Researcher: The target is a response regulator receiver domain-containing protein: MLRVLLVEDEPDVALVAATVLEDAGYHVTVASDGHEGLEIALQEQPELVVTDFMMPRLDGLEMIERLRLAGFERPIILATAIPEDHLPHHPAYDAYLAKPYGTRELLALVEAFRTQLGF
The starting design is an 86-residue minibinder: SNEEAKKAFEGLSPEEKERFRDEKFRLLDLIYEAIILVKNYPLDEEEKEAILKDLKDILKNIHKFNIKRKEAYIKVAQGLIKRVKQ

The predicted pose of the binder on its target:
């Protein structure tokens, strides 16, 4: 069972995304900010991370930078309302997902990575 | 209940199962859209009426689906209705 870490500070959005993924058979852990996301990703080593950008304390771009510096090499999806060409910097994320996304769009992207990872 | 929804789903043909899954995703998309619109944008009266209609439809139809955390969705929809009426 592929384990997904969902980093999302809006609890209602996290609820929808986690439900879609869990219904499809993924195990989902939710982190509510970038600090919690960083801690869980390093400790639990999820196979895939889906993260927002605009979060309090530690934003998603900075979280990704710290993860990569710490040797976390698993796939990371950046999901944000900020256009990709307007991001202040581009850490090593593996996919970009524009908000608002369709729930099937999220699922399709996660399934593509599941296939690449051999799950 | 989720058990009743699960049993009803299992009795459907493959084509009926696909339509039912499409309806479930559509319902979740409506909830997501409502969350975004209500929490992030000023809404005019026409937009408020459309969102209230969608939220009421969600509450009416959510029980036919097997959804993890169904009670949380009900609470979200009810809270959004209250917020729109403020």
């Amino acid at each position: 069972m592929l384990r997904v870490l969902l980093v999302e500070d809006e609890p209602d959005v996290a609820l929808v995304a986690a439900t879609v993924l869990e219904d499809a058979g993924y195990h989902v852990t939710v982190a509510s900010d970038g600090h919690e996301g960083l801690e869980i990703a390093l400790q639990e080593q999820p196979e895939l991370v889906v993260t927002d950008f605009m979060m309090p304390r530690l934003d998603g771009l900075e979280m990704i930078e710290r993860l990569r510096l710490a040797g976390f090499e698993r796939p990371i999806i950046l999901a944000t309302a900020i256009p990709e060409d307007h991001l202040p910097h581009h850490p090593a994320y593996d996919a970009y997902l524009a908000k608002p996304y369709g729930t099937r769009e999220l699922l399709a992207l996660v399934e593509a990575f599941r296939t690449q990872l051999g799950f | 209940s989720n058990e009743e929804a699960k049993k009803a789903f299992e009795g459907l043909s493959p084509e009926e199962k696909e339509r039912f899954r499409d309806e479930k995703f559509r319902l979740l998309d409506l909830i997501y859209e409502a969350i975004i619109l209500v929490k992030n944008y000023p809404l005019d009266e026409e937009e408020k009426e459309a969102i209230l209609k969608d939220l009421k439809d969600i509450l009416k139809n959510i029980h036919k689906f097997n959804i993890k955390r169904k009670e949380a969705y009900i609470k979200v929809a009810q809270g959004l209705i209250k917020r729109v009426k403020q």
Where do they meet?

Modeller: Along the target's helical face from D12 to D23, nonpolar in the middle and acidic at both ends, plus nearby E10 and a patch from P100 to L107. The binder uses helix 2, helix 4 and a loop. All structures and outcomes here are computed, not measured.

Researcher: On binder helix 2, D22 forms a salt bridge with target R104, and Y32 lies against target V13, V16, P100 and Y101. Do D22V and Y32R leave binding unchanged?

Modeller: No, predicted binding drops sharply, and the mutant cannot be placed reliably. Arginine probably suits that nonpolar patch poorly, though removing the salt bridge may also matter.

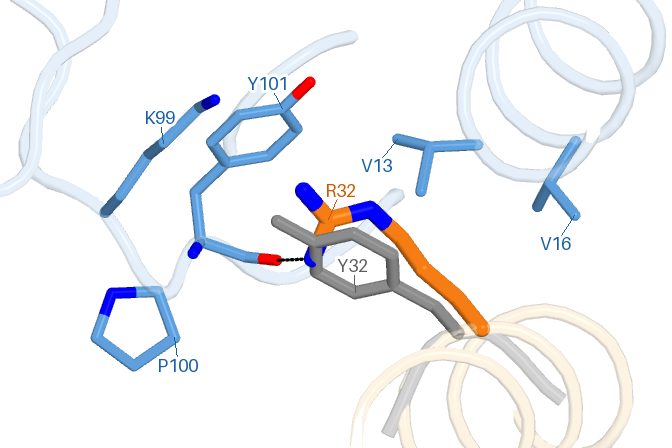
Y32R beside target V13, V16, P100 and Y101, with the old side chain gray, the new one orange and the target blue. Here and below, any dashes link polar atoms that lie close in one sampled model; the text goes by what most predictions agree on, which may be fewer bonds.

Researcher: Binder E33, on helix 2, has no steady contact. Y73, on helix 4, touches target L15, V16 and T19, hydrogen-bonding to T19 and the L15 backbone. Gain, loss or no change from E33L with Y73L?

Modeller: A large predicted gain, and both are carried forward. L73 contacts target L15 and V16, while L33 has no steady partner. In the binder loop, K68 gains a backbone hydrogen bond to target D23, and R69 reaches target T19. The smaller L73 may let the loop settle closer, but neither replacement is tested alone.

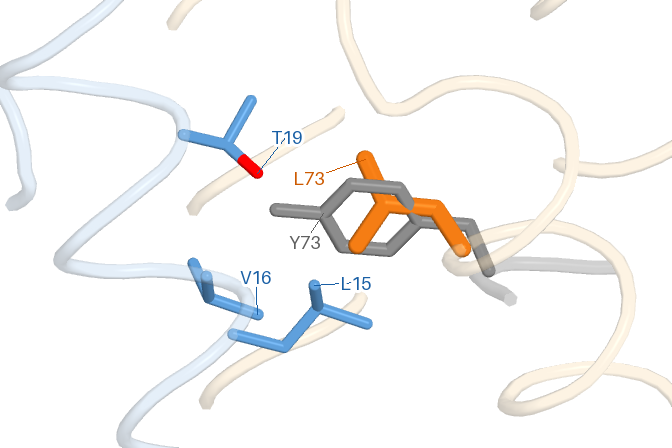
Y73L beside target L15, V16 and T19.

Researcher: Binder D29, on helix 2, hydrogen-bonds to target T103, and V76, on helix 4, touches target D12. How do D29N and V76Y alter recognition?

Modeller: Modelled recognition is far worse than in the best design so far. N29 keeps the hydrogen bonds and Y76 adds target L15, but the binder shifts and its K68 loses target D23. Tyrosine's bulk or the missing charge could be responsible.

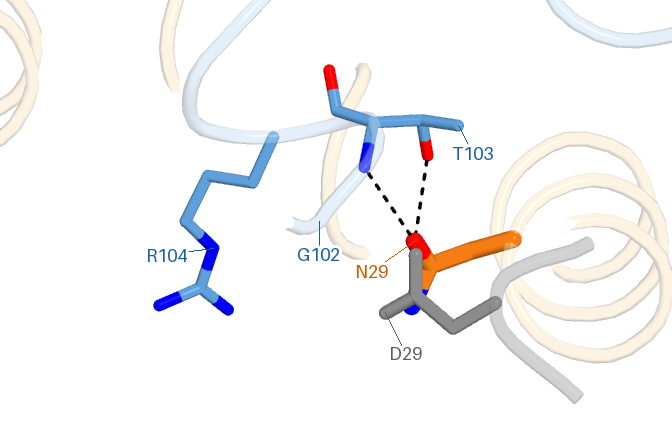
D29N beside target G102, T103 and R104.

Researcher: Binder K24, on helix 2, forms a salt bridge with target D23. Does K24N leave binding unchanged?

Modeller: Yes, predicted binding is about the same, and the replacement is not kept. N24 has no steady contact, so the bridge seems dispensable, or is offset by binder L28 meeting target T19.

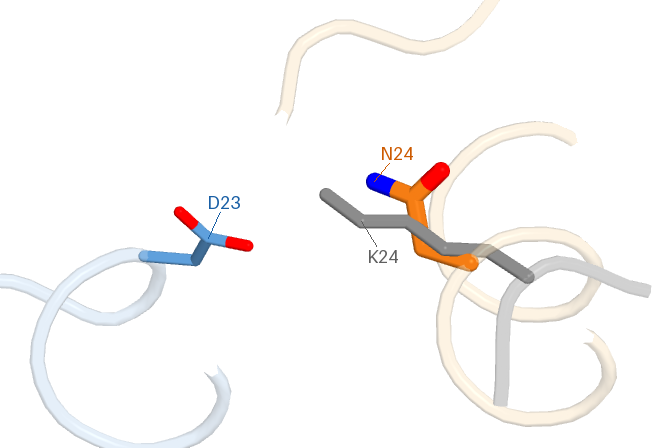
K24N beside target D23.

Researcher: Binder R21, on helix 2, grazes target R104, and loop residue N66 grazes target D23. Gain, loss or no change from R21E with N66Y?

Modeller: A large predicted loss. E21 stays at the fringe and Y66 finds no partner. Binder K68 loses target D23, and binder R69 leaves target L15 and T19. That suggests a disturbed loop, though either replacement could contribute.

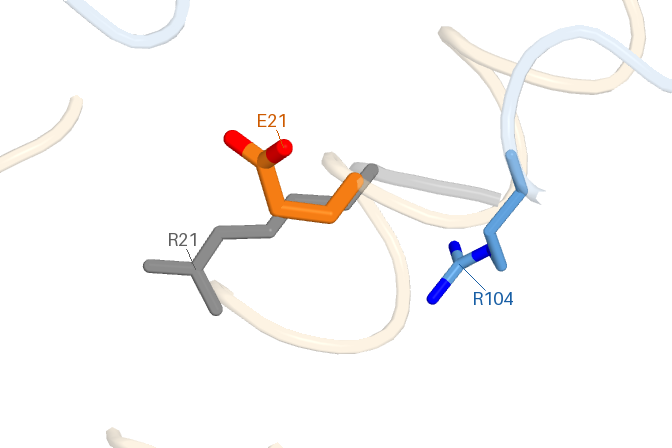
R21E beside target R104.

Researcher: Binder I35, on helix 2, rests against target D12. How does I35E alter recognition?

Modeller: It worsens greatly in the prediction. E35 keeps that contact but brings a negative charge close to target E10 and D12, making repulsion the likely cause.

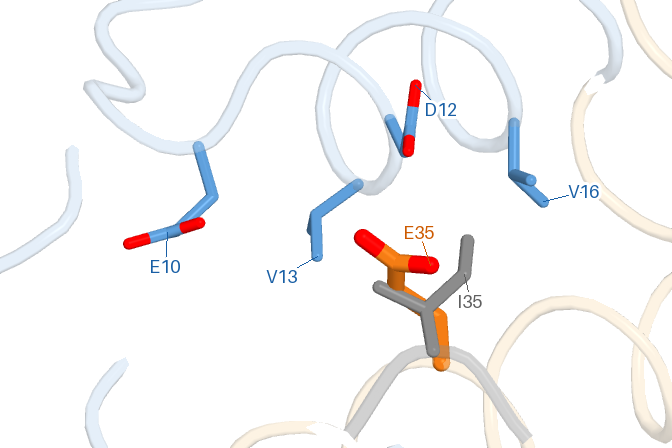
I35E beside target E10, D12, V13 and V16.

Researcher: Binder L28, on helix 2, brushes target V16, V20 and T103. Binder R69 lies across target L15 and T19 and forms a salt bridge with E22. Do L28S and R69Q leave binding unchanged?

Modeller: No, computed binding falls steeply, with no dependable arrangement of the complex. Losing nonpolar surface and a salt bridge together may be too costly, but their shares cannot be separated.

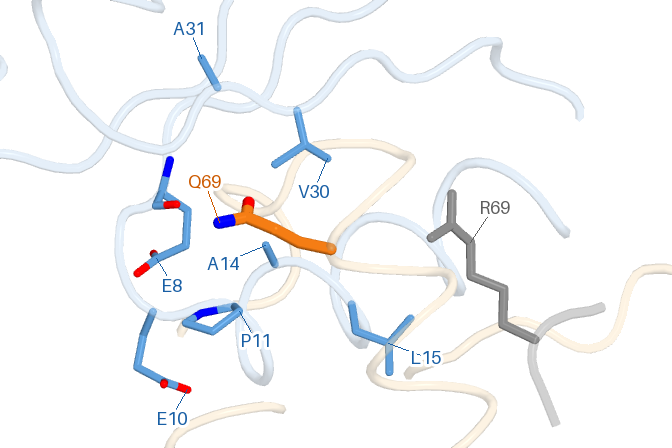
R69Q, overlaid on the earlier design's pose, with target E8, E10, P11, A14 and L15.

Researcher: Binder Y32 now touches target V13, P100 and Y101. Gain, loss or no change from Y32Q?

Modeller: A predicted loss. Q32 contacts target V16 instead, the binder shifts, and several loop contacts disappear. The aromatic ring probably fills this patch better than a flexible polar side chain.

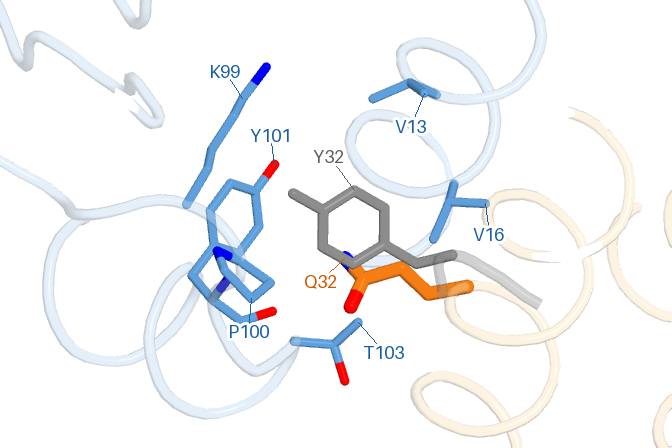
Y32Q beside target V13, V16, P100 and Y101.

Researcher: Binder N66 only skims target D23. How does N66L alter recognition?

Modeller: Predicted recognition is far worse. L66 has no steady contact, the binder moves, and its K68 and R69 lose the same contacts as in the mutant containing N66Y. Position 66 may act through the loop's shape.

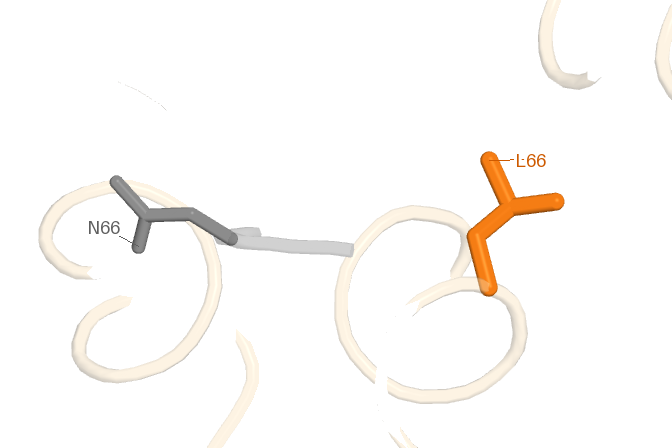
N66L, with the old binder overlaid on the new pose and no target residue close enough to draw.

Researcher: Binder Y32 sits against target V13, P100 and Y101, and binder A72, on helix 4, against target L15. Do Y32F and A72F leave binding unchanged?

Modeller: No, binding is expected to fall a long way. F32 trades target P100 for V16 and T103, F72 still touches target L15, and binder K68 loses its hydrogen bond. Crowding at 72 or the missing hydroxyl at 32 might explain it.

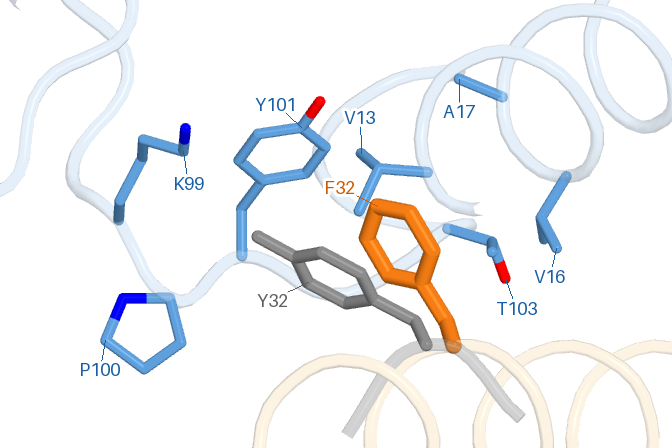
Y32F beside target V13, V16, P100, Y101 and T103.

Researcher: Binder L73 contacts target L15 and V16. Gain, loss or no change from L73K?

Modeller: A large predicted loss, with no trustworthy placement of the binder. Lysine would probably bury a charge against those nonpolar side chains.

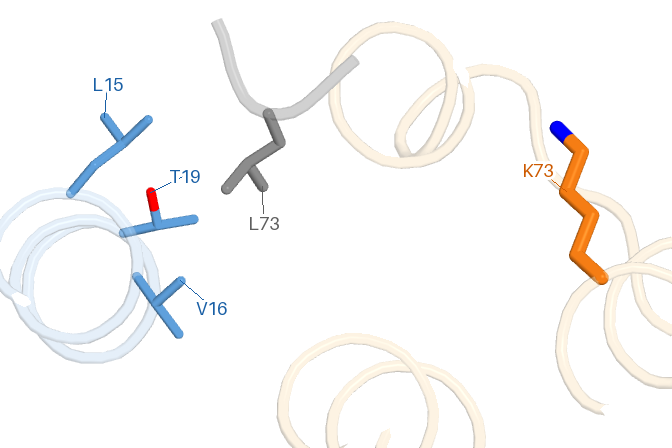
L73K, overlaid on the earlier design's pose, with target L15, V16 and T19.

Researcher: Back to binder N66 and its faint contact with target D23. How does N66P alter recognition?

Modeller: Modelled recognition improves, making this the best design so far. P66 also just grazes target D23, so contacts do not explain it. Proline restricts the backbone and may hold the loop in a useful shape, as leucine and tyrosine would not.

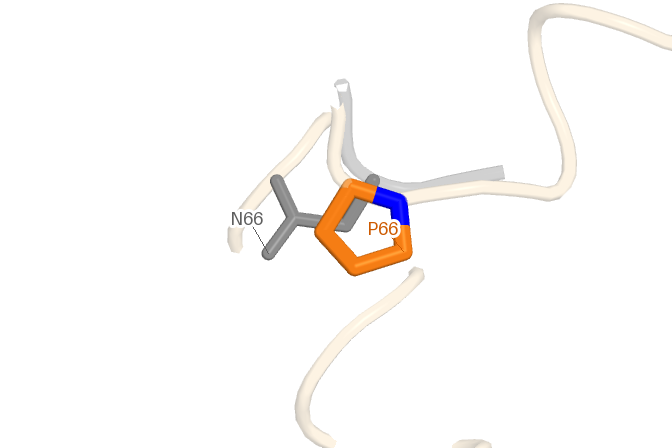
N66P, with no target residue close enough to draw.

Researcher: Binder R69 still spans target L15 and T19 and pairs with E22. Does R69D leave binding unchanged?

Modeller: No, predicted binding goes down. D69 loses those contacts and puts a like charge near target E22, both probably costly. Binder K68 takes over the salt bridge, apparently without compensating fully.

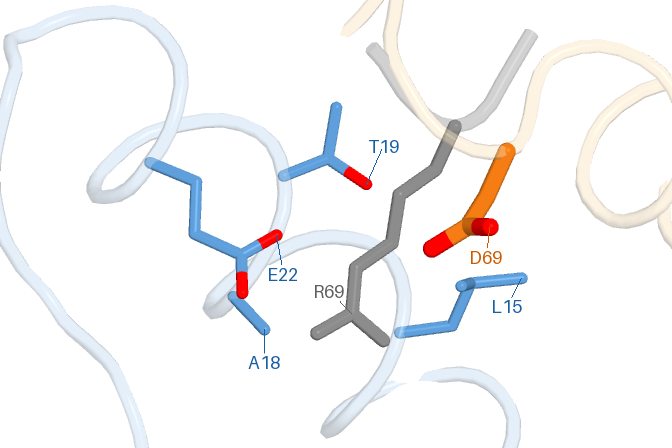
R69D beside target L15, A18, T19 and E22.

Researcher: Gain, loss or no change from R69E, a longer acid in place of the same arginine?

Modeller: A predicted loss. E69 keeps only target L15, and binder K68 again pairs with target E22 but loses hydrogen bonds to E22 and D23. An acid of either length seems unsuited to this acidic end of the target helix.

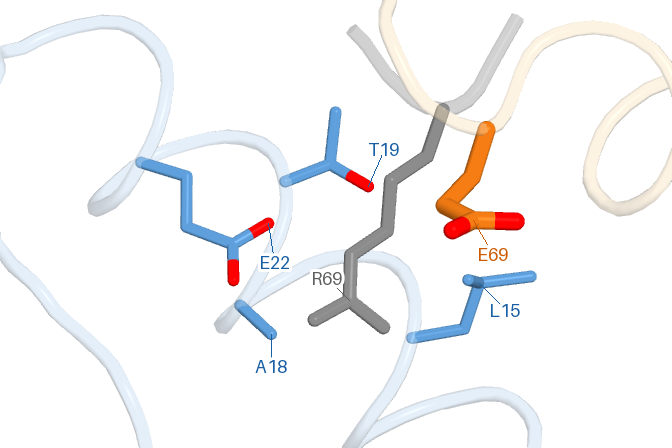
R69E beside target L15, A18, T19 and E22.

Researcher: Binder K24 pairs with target D23, while binder L28 lightly touches target V16, V20 and T103. How do K24Y and L28M alter recognition?

Modeller: It improves in the prediction, and both are carried forward. Y24 lies against target D23 and hydrogen-bonds to it, while M28 fits against target T19, V20 and T103. Fuller packing is the likely reason, from either replacement or both.

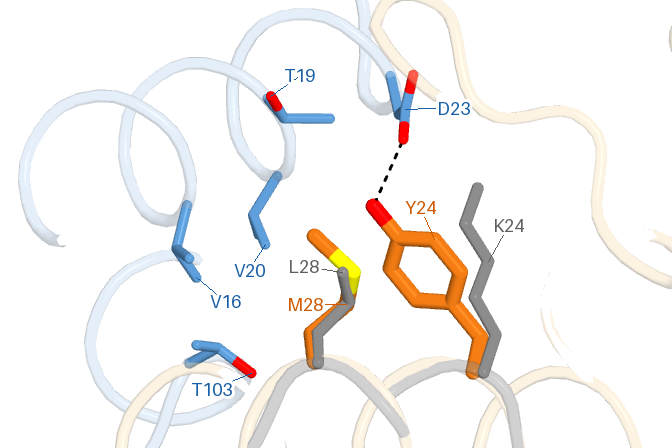
L28M and K24Y beside target V16, T19, V20, D23 and T103.

Researcher: Binder D22 and R69 form salt bridges with target R104 and E22 respectively. Do D22A and R69N leave binding unchanged?

Modeller: Yes, computed binding is about the same, and neither is kept. A22 hardly reaches target R104, but N69 retains target L15 and T19 and hydrogen-bonds to T19 and E22. Neutral polar contacts can apparently stand in for arginine's charge here.

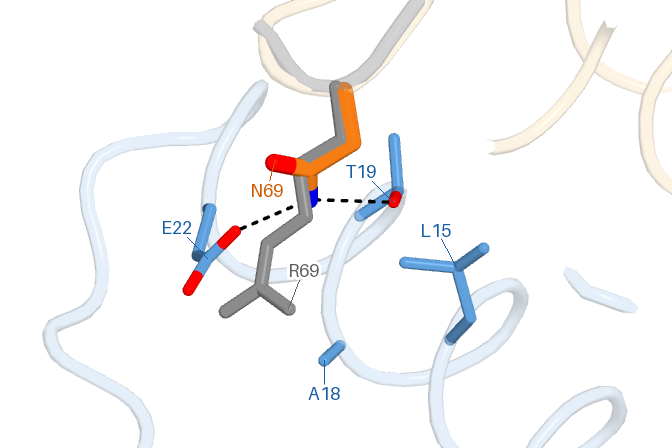
R69N beside target L15, A18, T19 and E22.

Researcher: Which design is best overall?

Modeller: The one carrying K24Y, L28M, E33L, N66P and Y73L. It is predicted to bind far better than the start, with a confidently modelled interface: SNEEAKKAFEGLSPEEKERFRDEYFRLMDLIYLAIILVKNYPLDEEEKEAILKDLKDILKNIHKFPIKRKEALIKVAQGLIKRVKQ

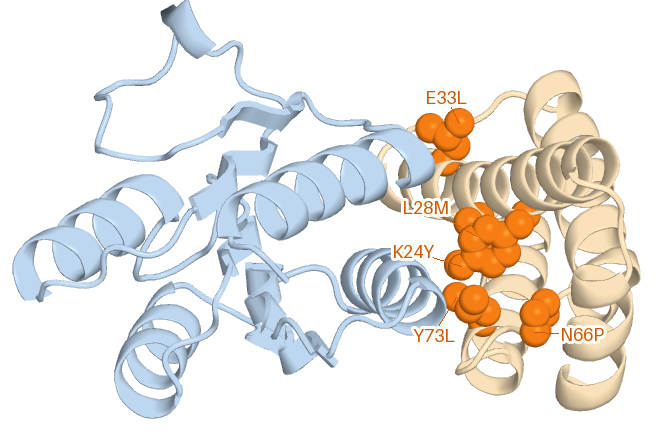
The final complex, with the target pale blue, the binder pale orange and side chains that differ from the start as orange spheres.

Researcher: What does this target want from a binder?

Modeller: The predictions favor a largely nonpolar centre: binder Y32 against target V13, P100 and Y101, binder L73 against target L15, V16 and T19, and binder M28 against target T19, V20 and T103. Around it, binder D29 and Y24 hydrogen-bond to target T103 and D23, and binder K39 pairs with target E10 and D12. In the binder loop, they favor proline at 66 and arginine or asparagine at 69.

They disfavor acids at binder positions 35 and 69, lysine at 73, glutamine at 32 and leucine at 66. Arginine at 32 and aromatic rings at 72 or 76 also look risky, though that evidence comes only from paired replacements.